Target, a YolD-like protein from Streptobacillus: MDRAKQFMPYSPLKGFYELIHEKEIIPQERMELSEEKYDELNCKINNIKKGDVLKIKWYKEKGYIETLGKVSNIDLETGFIVIIKEKINIEDIVEIEV

Starting binder, a nanobody: QVQLVETGGGLVQPGGSLKLSCAASGSFSEIYSIGWYRQAPGKQRELVATMFGGYALISEDSVKGRFTISRDNAKNTVYLQMNSLKPEDTAVYYCNAKLKSNPPINYWGQGTQVTVSS

Predicted starting complex, target first:
């Protein structure tokens, strides 16, 4: 039965497009932050209050996204903030714009 | 599997300084956060400062600008530098480490007394 050939995963053109597409969705590597960057972020994070409108760049699932909105909750014991409906772990934050 | 040993507490006059140390033994890669709580007589235990990796959070407005939390990864140690101490800072200070687990697991030190009195 020749079904193995019918399910062969590639042709030269199709395999090339699949590889390019897969590369575009490969998860981003997490950034390593300098101590200077931590100092900057720590200053900003410690001044965040409920009701502030800010933009946060953070790692979500496969890469960095930016979330802009009003802070609805802050939980320092567990280390997260909530902007609108996004629960953002502080450990994932790499940029804060107030 | 994490043990926490606090040192650095004591009696100090108002305006003085103390540096608390919390030495952690075990696997630091399993720790989600490590920081300091305090409990004054007749009050509930409250978060003072904590670290999530390199992120340093100060919980209370009354200690912001006076207390600094820091780490020494080579020694698996977290510090609470307390400056401009006030009688209101008198409490037992506890080190706390939280594991990222389900259910969450907390490790507590035995506490170190800080007394600020003239």
């Amino acid at each position: 039965m020749d079904r193995a050939k019918q399910f062969m995963p590639y042709s030269p053109l199709k395999g090339f497009y699949e590889l390019i597409h897969e590369k575009e969705i490969i998860p981003q590597e997490r950034m390593e932050l300098s101590e200077e960057k931590y100092d900057e972020l720590n200053c900003k994070i410690n001044n965040i209050k409920k009701g502030d409108v800010l933009k946060i760049k953070w790692y979500k699932e496969k890469g960095y996204i930016e979330t802009l909105g009003k802070v609805s909750n802050i939980d320092l014991e567990t280390g997260f903030i909530v902007i609108i409906k996004e629960k953002i772990n502080i450990e994932d934050i790499v940029e804060i714009e107030v | 599997q994490v043990q926490l040993v606090e040192t650095g507490g004591g009696l100090v006059q108002p305006g003085g300084s103390l540096k608390l140390s919390c030495a952690a033994s075990g696997s630091f890669s399993e720790i989600y956060s490590i920081g300091w709580y305090r409990q004054a007589p007749g009050k509930q235990r409250e978060l003072v400062a904590t670290m999530f990796g390199g992120y340093a959070l100060i919980s209370e407005d009354s200690v912001k600008g006076r207390f600094t939390i820091s780490r020494d990864n080579a020694k698996n140690t977290v510090y609470l530098q307390m400056n401009s101490l006030k009688p209101e800072d008198t409490a037992v200070y506890y080190c706390n480490a939280k594991l990222k687990s389900n259910p969450p697991i907390n490790y507590w030190g035995q506490g170190t007394q800080v007394t600020v009195s003239s």

The site combined a helical stretch of the target, including Tyr38, Asn42, Ile45 and Asn46, with the segment from Leu76 to Gly79 and the nearby Ile90, Glu91 and Ile93. The nanobody met it mainly through its CDR2 loop, helped by CDR1, CDR3 and the framework. Residues are numbered sequentially along each chain, without an antibody numbering scheme.

All structures and binding outcomes here were computed, not measured. Each mutant was built from and compared with the template, meaning the best design up to that point.

## Mutant 1: position 58

In CDR2, isoleucine 58 was changed to valine. Its backbone had hydrogen-bonded to target Asn46. Assuming the binder acquired this mutation, the complex was predicted to be more stable, and the mutant became the template. Val58 made the same bond, so the contacts did not explain the gain.

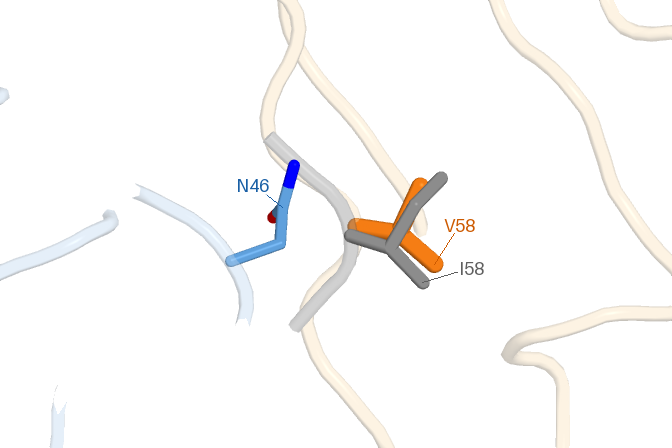
Isoleucine 58 to valine beside target Asn46, with the old side chain gray, the new one orange and the target blue. Each close-up shows one of several predicted models, with close polar atoms joined by dashes; only those that persist from model to model count as bonds in the text.

## Mutant 2: positions 52 and 56

Two CDR2 mutations came together: phenylalanine 52 to tyrosine and alanine 56 to glycine. Phe52 had rested on target Thr78 and Gly79, while the Ala56 backbone bonded to target Asn42 and Asn46. With both, the modelled complex seemed about as tightly bound, and the template stayed.

Tyr52 added hydrogen bonds to the target backbone from Leu76 to Gly79, and Gly56 kept alanine's bonds. Binder Gly54 lost its bond to target Asn42, however, so gains and losses may have cancelled.

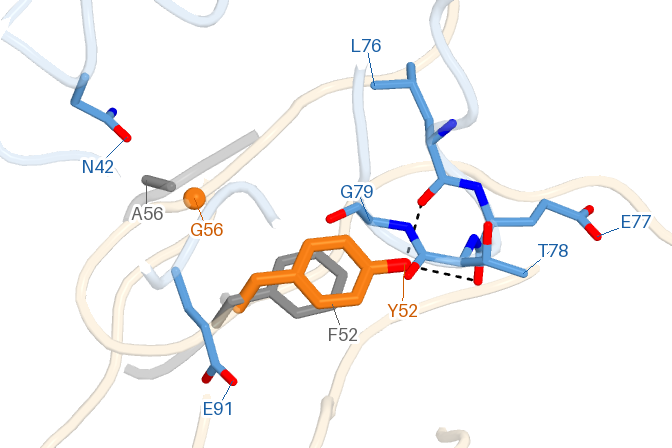
Phenylalanine 52 to tyrosine and alanine 56 to glycine, with target Asn42 and Leu76 to Gly79.

## Mutant 3: position 32

In CDR1, tyrosine 32 became arginine. The tyrosine had bonded to the backbone of target Thr78 and lain against Glu91. Binding rose, according to the model, and this mutant became the template.

Arg32 kept the backbone bond and formed a salt bridge with target Glu91. A positive charge probably suited this acidic neighbor better than a neutral ring.

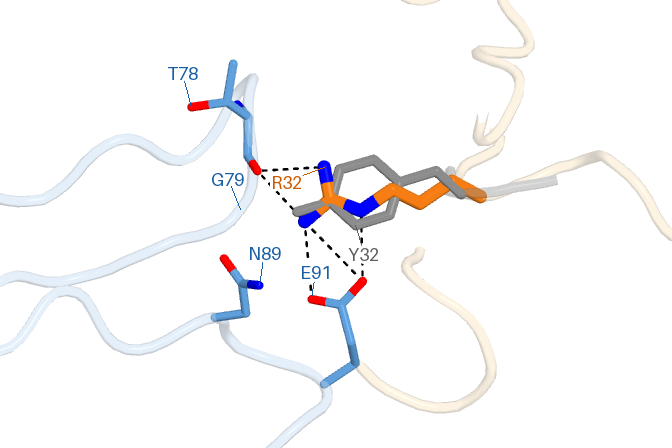
Tyrosine 32 to arginine, with target Thr78 and Glu91.

## Mutant 4: position 55

In CDR2, tyrosine 55 became isoleucine. The tyrosine had nestled among target Tyr38, Ile45, Ile90, Glu91 and Ile93, hydrogen-bonding to the backbone of the last two. With isoleucine in place, the complex was expected to be less stable.

Ile55 touched target Tyr38, Leu41, Ile45 and Ile90 but lost Glu91 and Ile93. It was probably too short to fill this largely hydrophobic pocket.

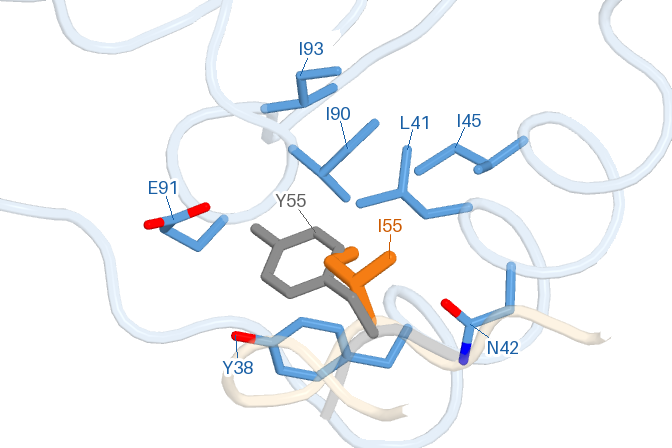
Tyrosine 55 to isoleucine, with target Tyr38, Ile45, Ile90 and Ile93.

## Mutant 5: position 55

Next, tyrosine 55, in that same pocket, was changed to proline. The modelled complex seemed far more loosely bound.

Pro55 reached only target Tyr38 and Leu41, and binder Gly54 and Ala56 lost backbone bonds to target Asn42 and Asn46, respectively. Proline's small, rigid ring likely both emptied the pocket and distorted the loop.

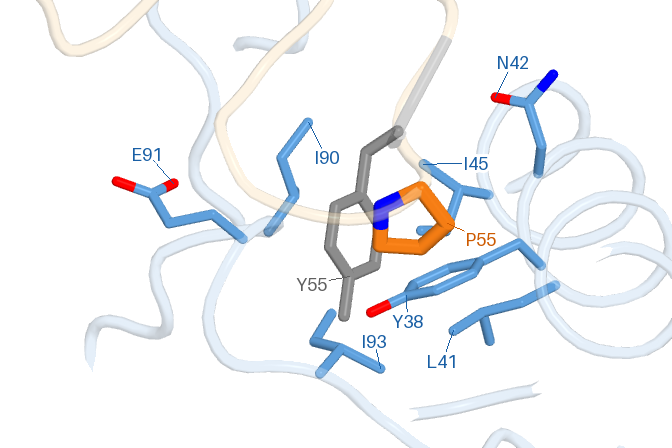
Tyrosine 55 to proline, with target Tyr38, Leu41 and Asn42.

## Mutant 6: positions 52 and 59

This mutant paired phenylalanine 52 to leucine with serine 59 to tyrosine, both in CDR2. In the template, Phe52 covered target Thr78, Gly79 and Glu91, while Ser59 only grazed Leu76. Predicted binding dropped sharply.

Leu52 traded target Thr78 for Ile90. Tyr59 bonded to and leaned on target Leu76, which binder Leu47 no longer touched. Either the missing ring at 52 or crowding at 59 could have been responsible.

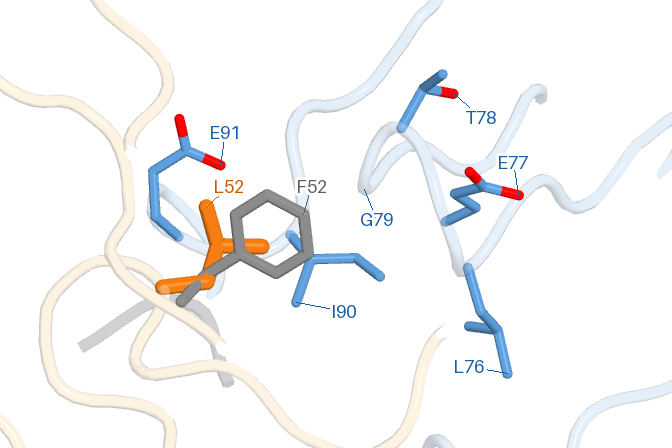
Phenylalanine 52 to leucine, with target Thr78, Gly79, Ile90 and Glu91.

## Mutant 7: positions 52 and 54

Phenylalanine 52 to tyrosine returned, now with glycine 54 to valine. Phe52 had lain over target Thr78, Gly79 and Glu91, and the Gly54 backbone had bonded to target Asn42. Given both mutations, the complex was predicted to be about as stable as before, and neither was kept.

Tyr52 again bonded to the target backbone, while Val54 exchanged the Asn42 bond for contact with target Tyr38. Binder Tyr37 and Tyr55 also lost hydrogen bonds, perhaps offsetting the new ones.

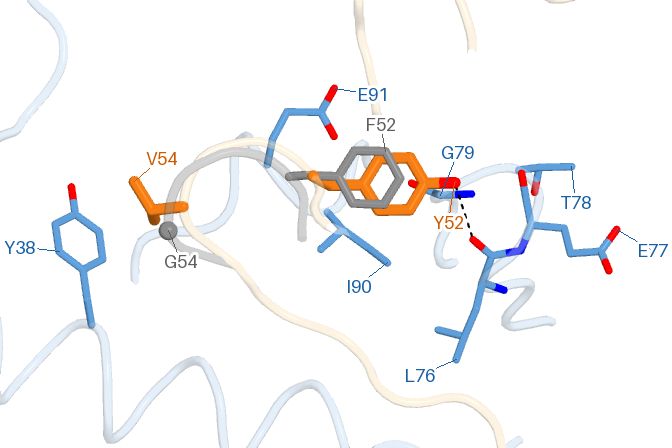
Phenylalanine 52 to tyrosine and glycine 54 to valine, with target Tyr38 and Leu76 to Gly79.

## Mutant 8: position 55

Tyrosine 55, lodged between target Tyr38 and Ile93, became histidine. With this mutation, the computed complex seemed much more loosely bound.

His55 touched the same target residues and kept the bond to Ile93, losing only the bond to Glu91. The contacts changed little for so large a drop; burying a smaller, more polar ring among hydrophobic side chains may have been costly.

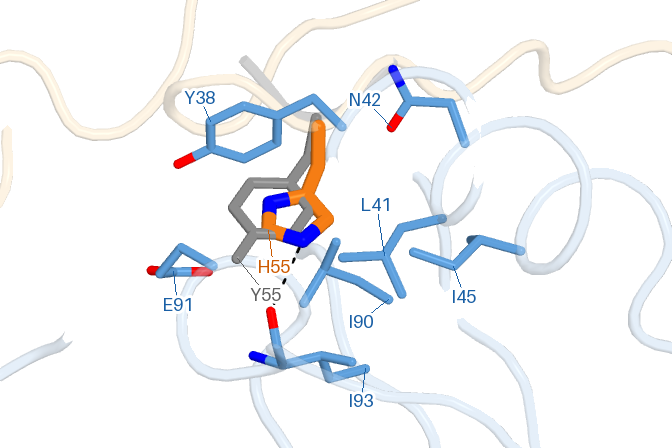
Tyrosine 55 to histidine, with target Tyr38, Ile45, Glu91 and Ile93.

## Mutant 9: positions 32 and 52

Arginine 32 to tyrosine was combined with phenylalanine 52 to histidine. Both old residues had contacted target Thr78 and Glu91, the arginine through a hydrogen bond and a salt bridge. Binding fell steeply in the model.

Tyr32 scarcely reached either partner. His52 bonded to the backbone of target Leu76 and Glu77 but left Glu91. Undoing the earlier arginine gain probably contributed, though histidine's share could not be separated.

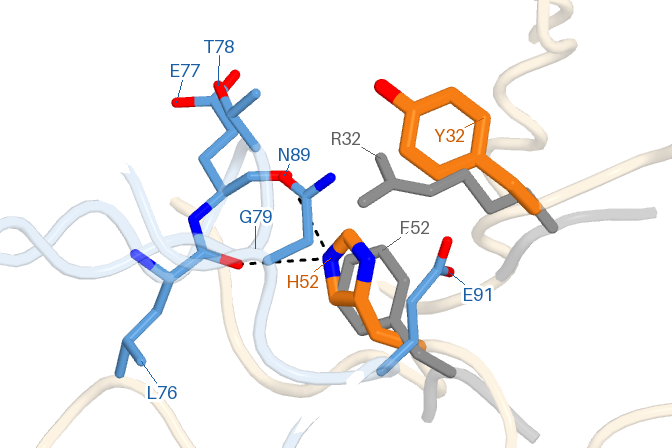
Arginine 32 to tyrosine and phenylalanine 52 to histidine, with target Leu76, Glu77, Thr78 and Glu91.

## Mutant 10: position 57

In CDR2, leucine 57 became valine. The leucine had spanned target Leu76 and Ile90. Assuming this change, the predicted complex was about as stable, so the template was retained.

Val57 touched only Leu76, but binder Phe52 picked up target Ile90, possibly compensating for the shorter side chain.

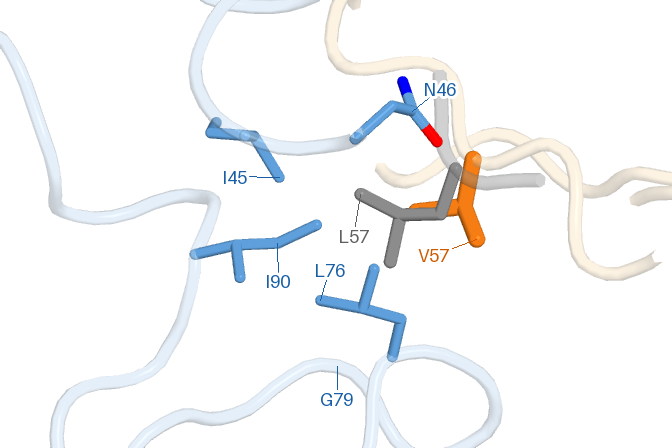
Leucine 57 to valine, with target Leu76 and Ile90.

## Mutant 11: positions 52 and 59

Phenylalanine 52 to isoleucine came with serine 59 to isoleucine. The ring had covered target Thr78, Gly79 and Glu91, and the serine had just brushed Leu76. With the pair, the modelled complex seemed more loosely bound.

Ile52 kept target Glu91 and gained Ile90 but lost Thr78 and Gly79, while Ile59 settled against Leu76. Binder Arg32 also lost its bond to target Thr78. A weaker hold on that loop was a plausible cause, attributable to neither mutation alone.

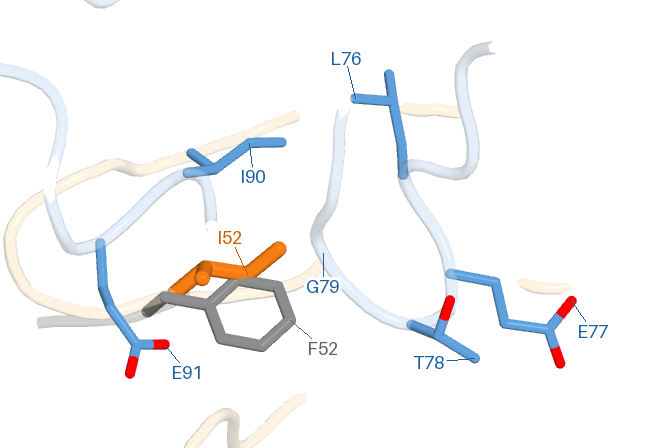
Phenylalanine 52 to isoleucine, with target Thr78, Gly79, Ile90 and Glu91.

## Mutant 12: position 57

Leucine 57, between target Leu76 and Ile90, was changed to isoleucine. Computed binding dropped.

Ile57 kept both partners, but binder Leu47 lost target Leu76 and binder Tyr55 lost its bond to target Glu91. The different shape may have nudged its neighbors, though branching near the backbone could not be the whole explanation, since valine shares it.

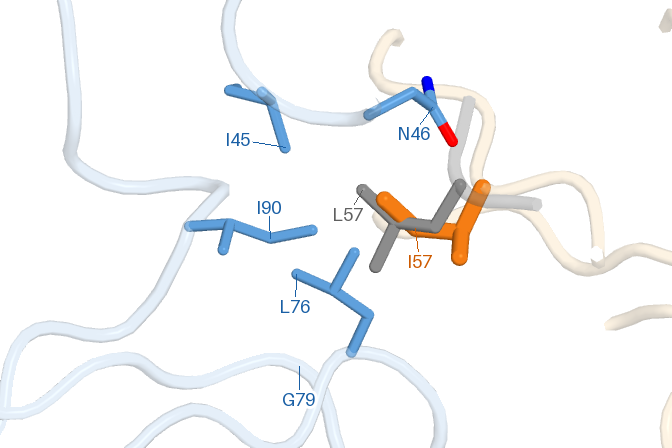
Leucine 57 to isoleucine, with target Leu76 and Ile90.

## Mutant 13: positions 32 and 57

Arginine 32 to histidine accompanied leucine 57 to methionine. Arg32 had bonded to target Thr78 and Glu91, and Leu57 had touched Leu76 and Ile90. With both mutations, the complex was expected to be less stable.

Met57 extended its reach to target Ile45 and Gly79. His32 kept the Thr78 bond without the salt bridge, a loss that may have outweighed any added packing.

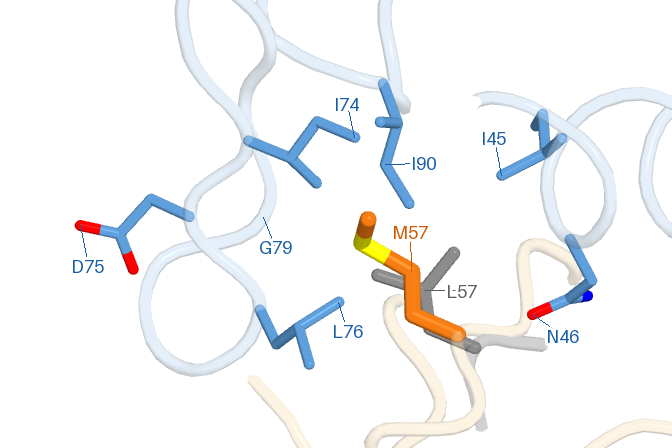
Leucine 57 to methionine, with target Ile45, Leu76, Gly79 and Ile90.

## Mutant 14: positions 54 and 59

Glycine 54 to leucine was paired with serine 59 to leucine. The glycine backbone had bonded to target Asn42, while the serine hardly met Leu76. The modelled complex seemed far more loosely bound.

Leu54 touched target Tyr38 and Leu59 touched Leu76, but binder residues 54, 55 and 56 each lost a hydrogen bond. Added bulk at either position may have displaced CDR2.

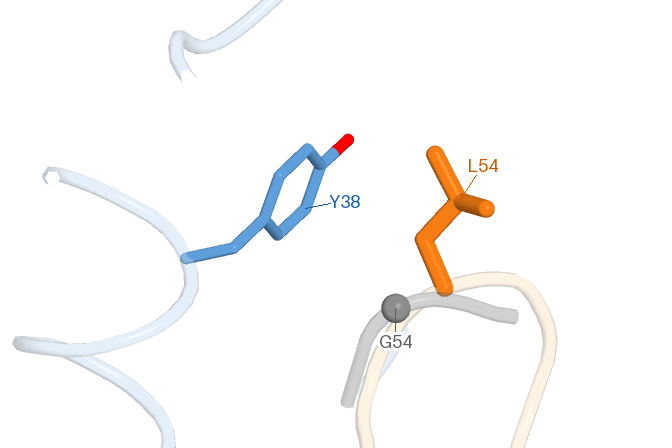
Glycine 54 to leucine, with target Tyr38.

## Mutant 15: position 57

Leucine 57 became arginine, replacing a nonpolar contact with target Leu76 and Ile90. Binding declined greatly, according to the model.

Arg57 kept those partners and hydrogen-bonded to target Asn42 and Asn46, while binder Tyr37 lost target Glu77. The new bonds probably could not repay placing a charge against a hydrophobic patch.

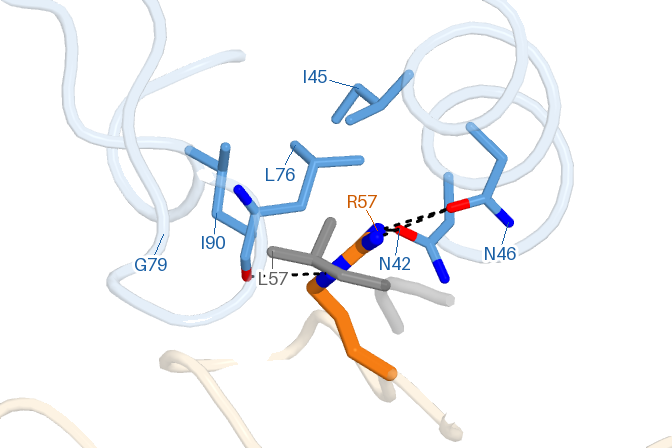
Leucine 57 to arginine, with target Asn42, Asn46, Leu76 and Ile90.

## Mutant 16: position 55

Tyrosine 55 to phenylalanine removed the hydroxyl from the residue that bonded to the backbone of target Glu91 and Ile93. The complex was predicted to be about as stable, and the template stayed.

Phe55 lost both bonds but still packed against target Tyr38, Ile90, Glu91 and Ile93, exchanging Ile45 for Leu41. Read alongside isoleucine, proline and histidine, this suggested that a large hydrophobic ring mattered more than the hydrogen bonds.

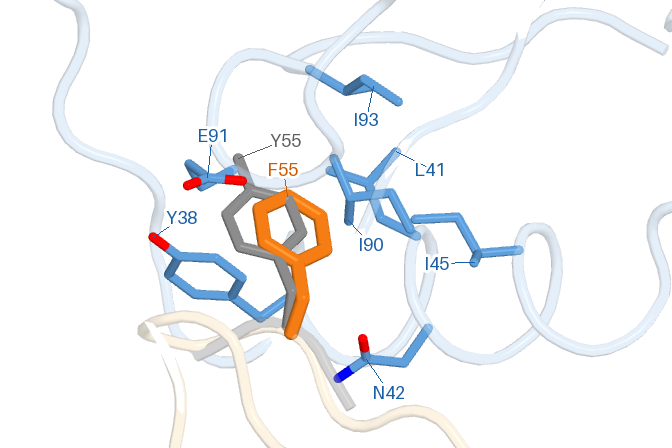
Tyrosine 55 to phenylalanine, with target Tyr38, Leu41, Ile90, Glu91 and Ile93.

## Mutant 17: positions 28 and 58

Phenylalanine 28 to leucine, in CDR1, came with valine 58 to leucine. Phe28 had no consistent target contact, and the Val58 backbone bonded to target Asn46. With both, the modelled complex seemed more tightly bound, and the mutant became the template.

Leu28 made no lasting contact either, and Leu58 kept the same bond. The contacts revealed neither the cause nor which mutation helped.

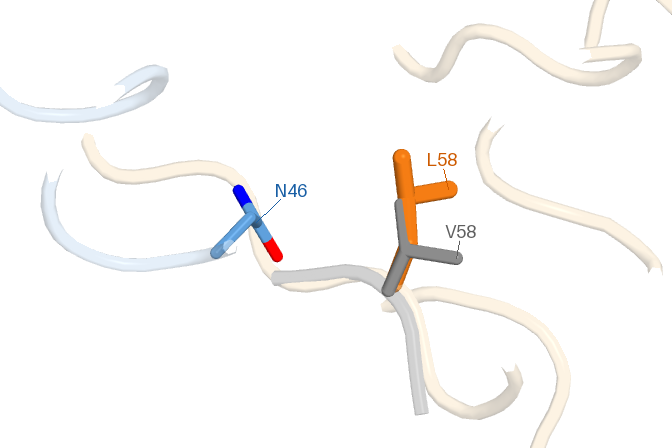
Valine 58 to leucine, with target Asn46.

## What the target favored

The best design overall was mutant 17: QVQLVETGGGLVQPGGSLKLSCAASGSLSEIRSIGWYRQAPGKQRELVATMFGGYALLSEDSVKGRFTISRDNAKNTVYLQMNSLKPEDTAVYYCNAKLKSNPPINYWGQGTQVTVSS

It differed from the start by Leu28, Arg32 and Leu58. Its predicted binding was far better, and its interface was modelled with confidence.

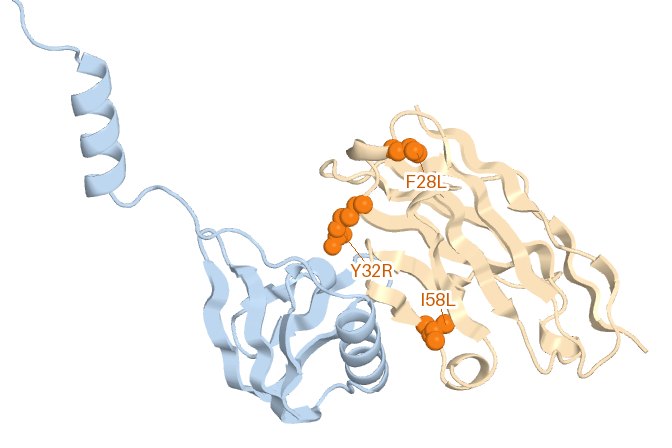
The final complex, with the target pale blue, the binder pale orange and side chains differing from the start as orange spheres.

The predictions favored tyrosine or phenylalanine at binder position 55, filling the pocket around target Tyr38, Ile90 and Ile93, and arginine at 32, pairing with target Glu91. Position 57 suited leucine or valine against target Leu76. Phenylalanine or tyrosine at 52 appeared to suit target Thr78 and Gly79, although 52 was never mutated alone. Backbone bonds from binder 54, 56 and 58 held target Asn42 and Asn46, while framework Tyr37 and Leu47 supported the Leu76 and Glu77 edge.

The predictions disfavored isoleucine, proline or histidine at 55, arginine or isoleucine at 57, and pairs of mutations that removed Arg32 or enlarged Ser59. Extra hydrogen bonds alone were a poor guide: this target seemed to favor a well-filled hydrophobic pocket, a matched charge and an undisturbed CDR2 backbone.